Client: The target is an acylphosphatase from a Candidatus Woesearchaeota archaeon: MHGLWSKAQCKDADMIALSIIIKGRVQGVHYRRFAKQLADRLGLKGWIRNLENGDVEVLVQGARYKLEIFSEGLRKGPPNSRIDSIEIKKVKEDDFSGFSIIEQT

The starting binder is a nanobody, numbered sequentially along its chain: QVQLVESGGGLVRPGGSLRLSCAASGSGIDLYDMGWYRQAPGKQRELVARISTDGSINYADSVKGRFTISRDNAKNAVYLQMNSLKPEDTAVYYCNAENLLDADEEYWGQGTQVTVSS

Predicted structure:
């Protein structure tokens, strides 16, 4: 009987979804435009929005390798930004056609 | 690929304090759950403290209230503040990094010795 290689079982190789909270001077510094440009270049899907408390929230979905590059980009940020913390957790996948900036009240 | 180097160990009297540092290199740690483990001679390695990518923290019962873990992802570093040290805290302390996106991707430092003795 042959053993199966089940211990390297990733959920699948397609998609991982992350919820990200970015704290610092991240509003009014073109942070969302910066992040959208990076997500579009990487083919990542999801959205980004400003929160009322001054934070930025991202939901982003894609392949592991692309998410690693995106996370490094979020740490760097655009000129005039200051990133004080980035909090990340895995979340449930969803269907998105692209990466959008959300304008909500 | 992440490399981890611990520092800050040493000899201290009971009731003393030490601050351990773990410097990460090769990659940022934003996507890594970080932890401190310890191993005394002849004993199994045990969890001391863990700080997740979302900021949540977990301590071993034996160190609650005495030890504080923190991370500074901008400096690519993790810290363990150890107060009210006891002889039972004597061990080699290891930093650990586990990739949020792949739990099989795990890295260990070489360790730093902490000795609590009169």
């Amino acid at each position: 009987m042959h053993g199966l290689w089940s211990k390297a079982q990733c959920k699948d190789a397609d998609m991982i979804a992350l919820s990200i909270i970015i704290k610092g001077r991240v509003q009014g510094v073109h942070y969302r435009r910066f992040a959208k440009q990076l997500a579009d270049r990487l083919g990542l899907k999801g959205w980004i929005r400003n929160l009322e408390n001054g934070d930025v929230e991202v939901l982003v979905q894609g392949a592991r390798y692309k998410l690693e590059i995106f996370s490094e980009g979020l740490r760097k940020g655009p000129p005039n930004s200051r990133i004080d913390s980035i909090e990340i957790k895995k979340v449930k996948e969803d269907d998105f056609s692209g990466f959008s900036i959300i304008e909500q009240t | 690929q992440v490399q981890l180097v611990e520092s800050g160990g040493g000899l201290v009297r009971p009731g003393g304090s030490l601050r351990l540092s773990c410097a990460a290199s090769g990659s940022g740690i934003d996507l890594y759950d970080m932890g401190w483990y310890r191993q005394a001679p002849g004993k199994q390695r045990e969890l001391v403290a863990r700080i997740s990518t979302d900021g949540s923290i977990n301590y071993a019962d034996s160190v609650k209230g005495r030890f504080t873990i923190s991370r500074d992802n901008a400096k690519n570093a993790v810290y363990l503040q150890m107060n009210s040290l006891k002889p039972e805290d004597t061990a080699v302390y290891y930093c650990n990094a586990e990739n949020l996106l792949d739990a099989d991707e795990e890295y260990w430092g070489q360790g730093t010795q902490v000795t609590v003795s009169s």

Where do they meet?

Consultant: The site spans the target's helical residues R64, L67, E68, S71, E72 and R75, and its strand residues I16, L18 and I86 through K90. The binder's CDR1 lies against the helix and target I88, CDR2 hydrogen-bonds to the strand backbone, and CDR3 reaches target I16, R64, I88 and K90. All structures and binding effects here are computed, not measured.

Client: Is D30I/A103S likely to strengthen binding?

Consultant: Yes, likely. In CDR1, D30 forms a salt bridge with target R75, whereas I30 packs against target S71, R75, I86 and I88. Position 103 in CDR3 makes no lasting contact either way. Hydrophobic burial may be worth more than the salt bridge, though neither substitution is tested alone. This mutant becomes the current lead.

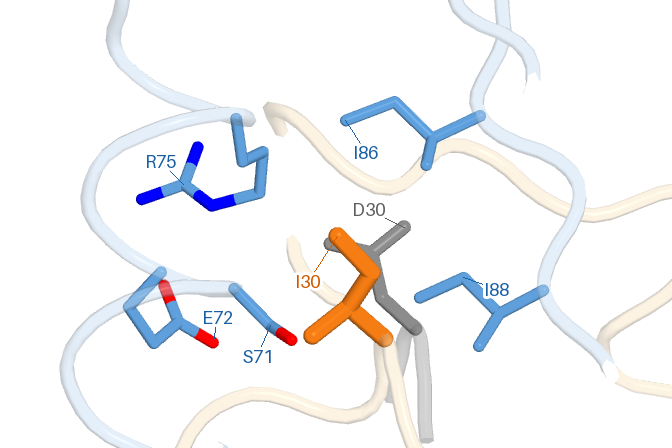
D30I, with the old side chain gray, the new one orange, and target S71, E72, R75, I86 and I88 blue. Each close-up shows one of several predicted models, with close polar atoms joined by dashes; the text goes by what most predictions agree on, which may be fewer bonds.

Client: Is L101I predicted to bind the target more strongly?

Consultant: Yes, it appears to. This CDR3 residue keeps its packing against target I16 and R64 but loses that against K90, while binder L31 leaves target S71. Those losses don't explain the gain; perhaps isoleucine's branching steadies the loop. L101I joins the current lead.

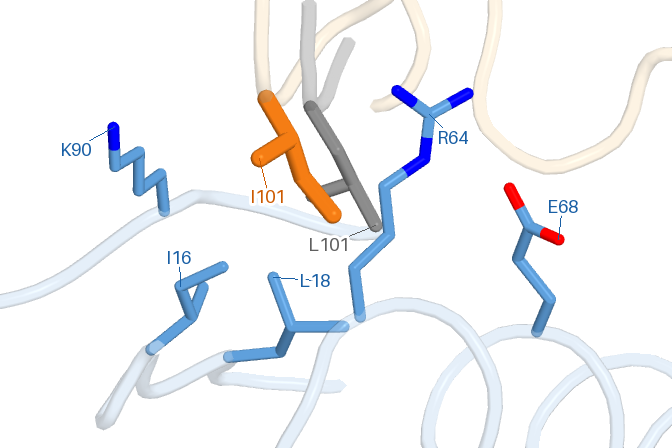
L101I beside target I16, L18, R64, E68 and K90.

Client: Does binding rise after Y32F/T53L?

Consultant: No, it is predicted to fall sharply. In CDR2, T53 packs against target I88 and hydrogen-bonds to its backbone; L53 keeps only the packing. The binder shifts, and its D54 also loses a backbone bond to I88, despite new contacts from binder L31 and N73. Position 32 in CDR1 only grazes the target either way. Disrupted strand pairing is a plausible cause, but the substitutions aren't separated.

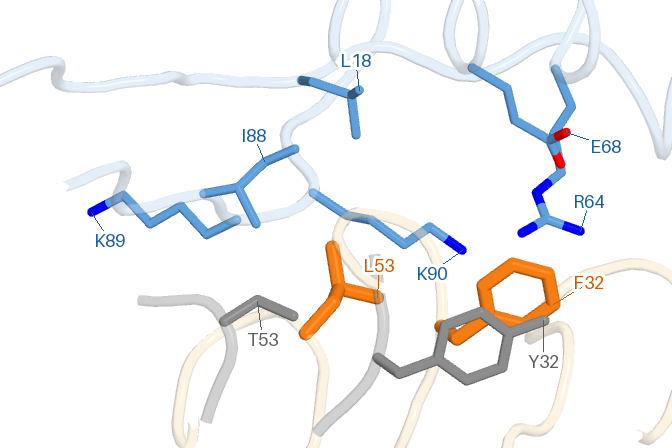
Y32F/T53L near target R64, E68, I88 and K90.

Client: Is T53V/I101L predicted to be the better binder?

Consultant: No, it is predicted to be far worse, with no reliable bound arrangement. This mutant differs from the first one only by T53V, which points to the valine. It has threonine's shape but lacks the hydroxyl that presumably bonds to the backbone of target I88.

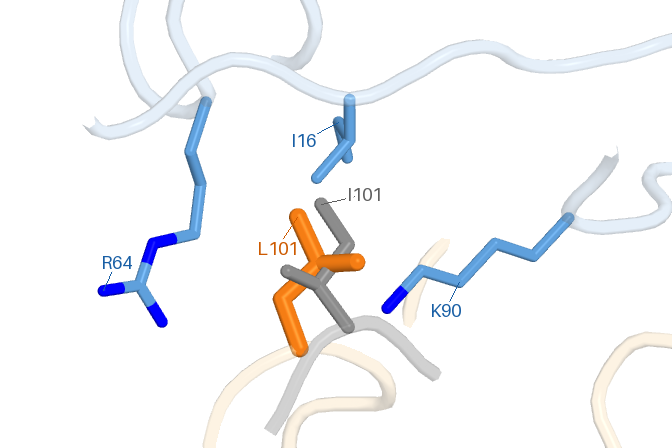
I101L beside target I16, R64 and K90.

Client: How does D33N affect recognition of the target?

Consultant: Predicted recognition improves. Neither residue at this CDR1 position touches the target consistently, but binder L100 picks up packing against target I88. Removing the charge may help CDR3 settle, an indirect effect at most. The current lead now includes D33N.

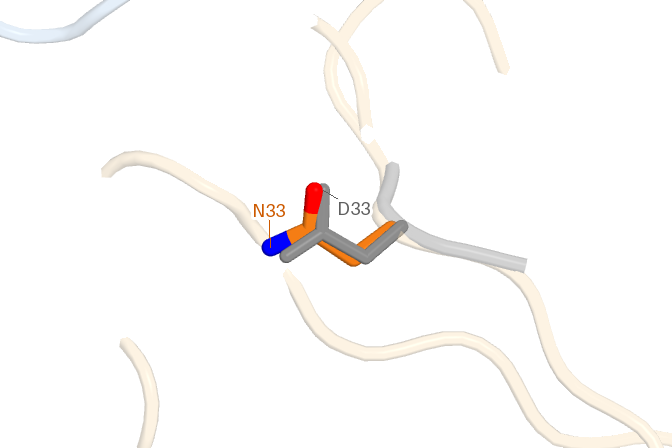
D33N, with no target residue close enough to draw.

Client: Is D102L likely to strengthen binding?

Consultant: No, it probably weakens it greatly. In the current lead, D102 in CDR3 only brushes target R64, while leucine packs against it. Even so, losing a negative charge near that arginine may cost more than the packing returns.

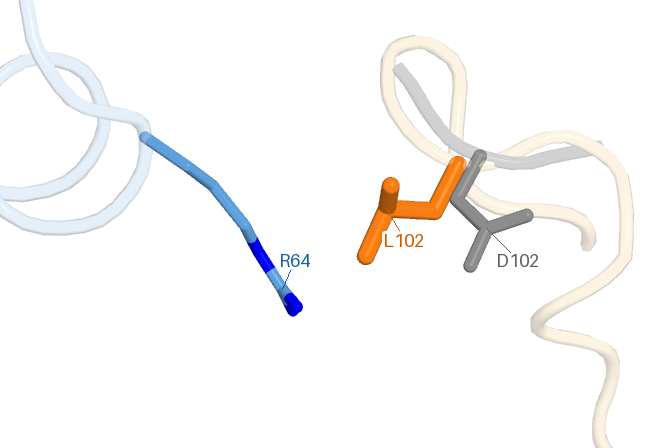
D102L beside target R64.

Client: Is D102E predicted to bind more strongly?

Consultant: No, it appears comparable. Glutamate also just skims target R64, which fits the idea that charge matters here more than reach. The current lead keeps D102.

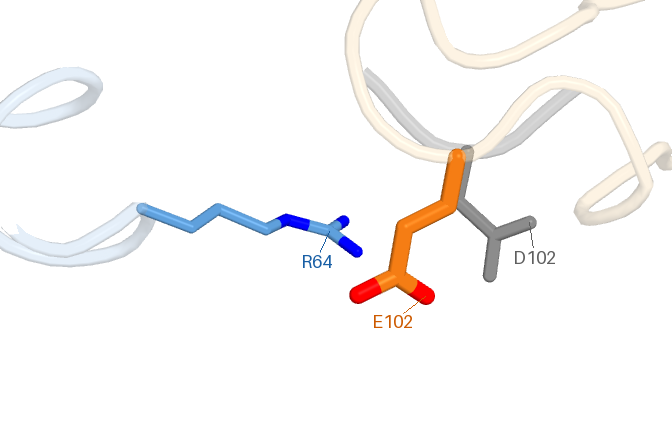
D102E beside target R64.

Client: Does binding rise after L100Y?

Consultant: No, the prediction is a steep fall. L100 in CDR3 rests against target I88 and K90, and with tyrosine the complex cannot be modelled with confidence. The ring may be too bulky for that space.

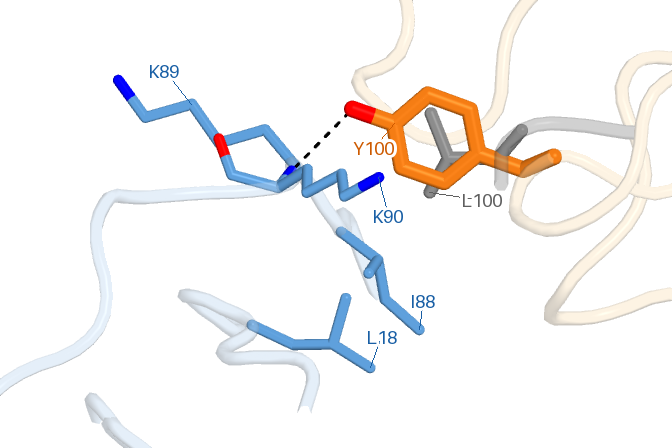
L100Y near target L18, I88, K89 and K90.

Client: Is L31F/Y32F predicted to be the better binder?

Consultant: No, predicted much worse. L31 in CDR1 lies against target E68 and I88, and phenylalanine adds L18, L67 and S71. However, binder D54 loses its backbone bond to target I88, and F32 loses tyrosine's faint touch on target R64. The larger residue at 31 may prop the binder off the strand, although Y32F could contribute.

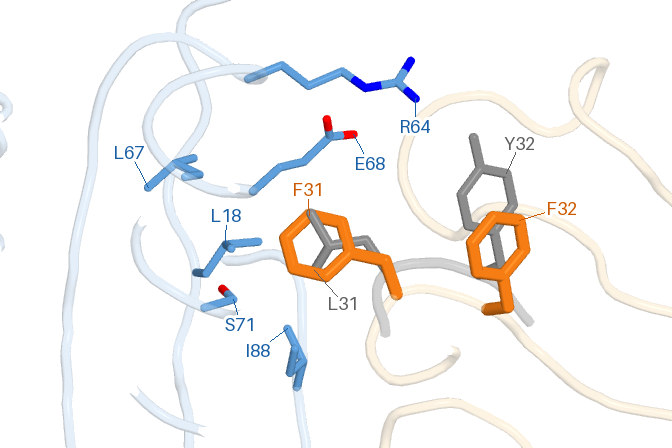
L31F/Y32F near target L18, R64, L67, E68, S71 and I88.

Client: Could you help me understand what I101S does to recognition?

Consultant: Recognition suffers in the prediction. In the current lead, I101 packs against target I16 and R64, with a backbone hydrogen bond to target K90; serine hardly reaches any of them. Binder T53 loses its hydrogen bonds to target I88, and binder L31 trades I88 for target L18 and L67. A new bond from binder S27 to target E68 doesn't compensate. Hydrophobic bulk at 101 seems to hold the wider interface in place.

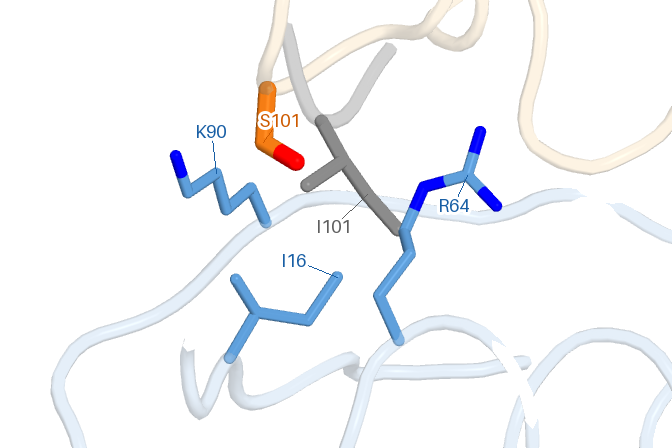
I101S beside target I16, R64 and K90.

Client: Is L100F/D102L likely to strengthen binding?

Consultant: No, it probably weakens it severely, and no dependable pose emerges. The mutant replaces both the leucine against target I88 and K90 and the acid near target R64. D102L already fares badly alone, so phenylalanine's share is unclear.

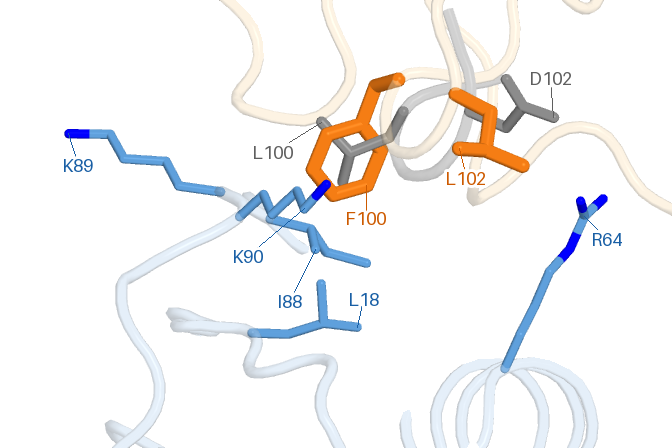
L100F/D102L laid onto the current lead's pose, near target R64, I88 and K90.

Client: Is L100Q predicted to bind more strongly?

Consultant: No, it appears to bind far more weakly, and its placement is uncertain. Glutamine is near leucine in size but polar, so bulk alone cannot explain this position. The patch formed by target I88 and the hydrocarbon stem of K90 seems to need a compact, nonpolar partner.

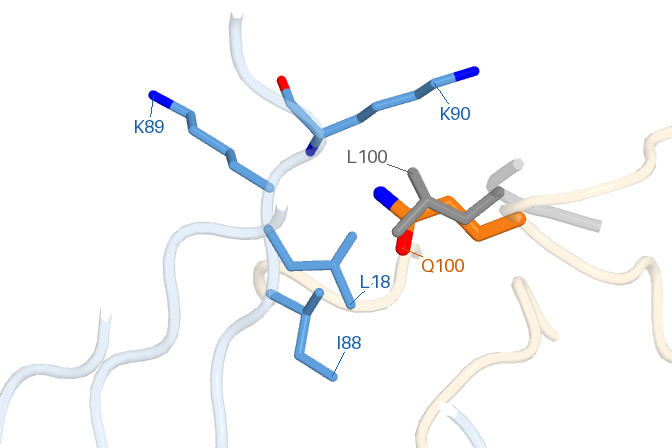
L100Q near target L18, I88, K89 and K90.

Client: Does binding rise after N99S?

Consultant: No, it is predicted to stay flat. Both residues at this CDR3 position lie at the fringe of target R64. Binder Y32 gains a hydrogen bond to that arginine and binder I30 meets target E72, without evident benefit. The current lead keeps N99.

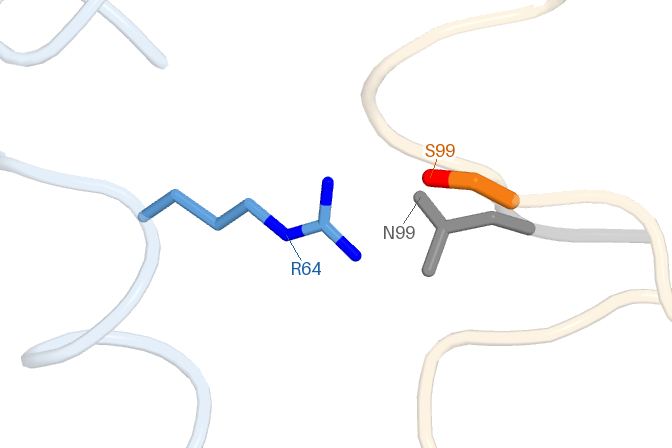
N99S beside target R64.

Client: Is I30V/T53Y predicted to be the better binder?

Consultant: No, predicted far worse. V30 preserves isoleucine's packing against target S71 and I88. Y53 spreads over target I88, K89 and K90 but forfeits threonine's hydrogen bonds. The binder moves, gaining bonds through its N73 and A74, while its L31 and D54 lose hold of target I88. This resembles the T53L mutant and suggests lost strand pairing, though I30V may play a part.

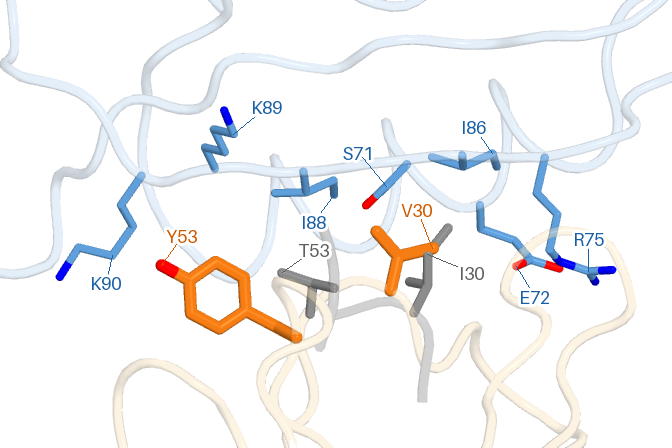
I30V/T53Y near target S71, R75, I88, K89 and K90.

Client: What about the effect of L31R on recognition?

Consultant: Predicted recognition suffers badly, leaving no trustworthy model of the complex. Arginine could in principle pair with target E68, but the leucine it replaces also covers target I88. A long, charged side chain probably fits poorly there.

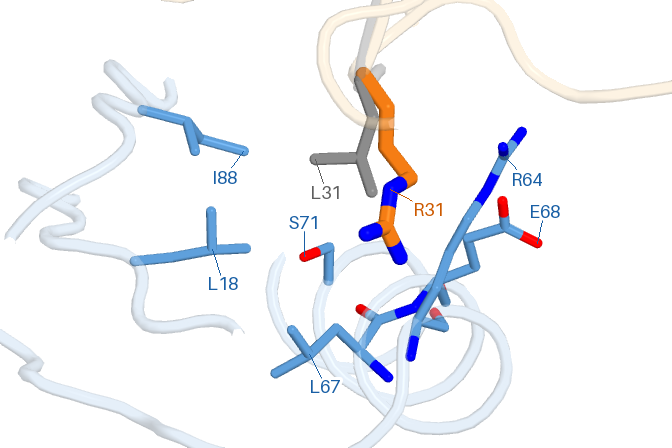
L31R laid onto the current lead's pose, near target L18, R64, L67, E68, S71 and I88.

Client: Is D54Y likely to strengthen binding?

Consultant: No, it probably weakens it a great deal. D54 in CDR2 makes a backbone hydrogen bond with target I88 and packs against target K89. Tyrosine touches target E87 and K89, but the bond is gone. The ring may distort the turn, and losing an acid beside the lysine could add to the cost.

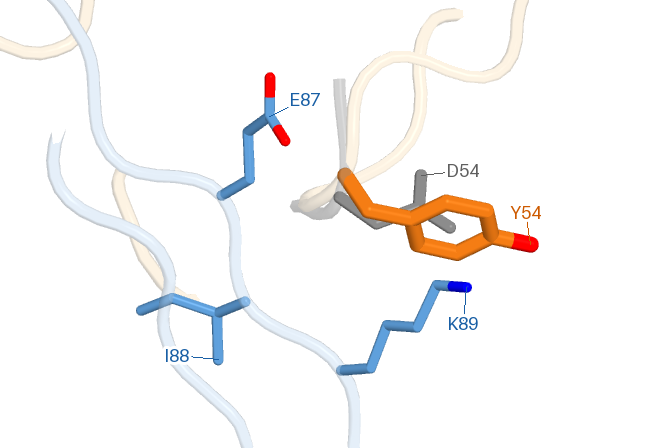
D54Y beside target E87, I88 and K89.

Client: Which design is best overall?

Consultant: The one carrying D30I/D33N/L101I/A103S. It is predicted to bind far better than the start, with a confidently modelled interface: QVQLVESGGGLVRPGGSLRLSCAASGSGIILYNMGWYRQAPGKQRELVARISTDGSINYADSVKGRFTISRDNAKNAVYLQMNSLKPEDTAVYYCNAENLIDSDEEYWGQGTQVTVSS

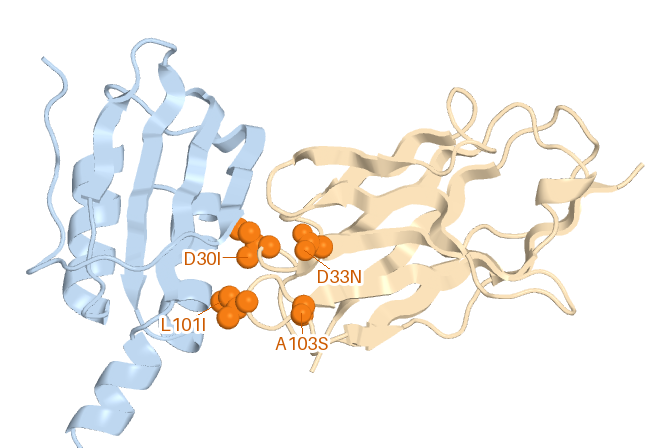
The final complex, with the target pale blue, the binder pale orange, and side chains that differ from the start as orange spheres.

Client: So what does this target want from a binder?

Consultant: The predictions favor an interface built around target I88. Binder T53 and D54 hydrogen-bond to its backbone, while I30, L31 and L100 surround its side chain. That suggests keeping threonine's hydroxyl at 53, aspartate at 54, and compact aliphatic residues at 30, 31 and 100.

Toward target I16 and R64, they favor isoleucine at binder position 101 and either acid at 102, with binder E105 retaining its salt bridge to R64. Neutral asparagine is preferred to aspartate at 33, and 99 tolerates serine.

They disfavor tyrosine at 54 or 100, arginine at 31, polar residues at 100 or 101, and leucine at 102. Mutants with aromatic rings at 31 or 53 also fare poorly, though those come paired with other substitutions. Above all, avoid gaining packing at the expense of the hydrogen bonds to the target's strand.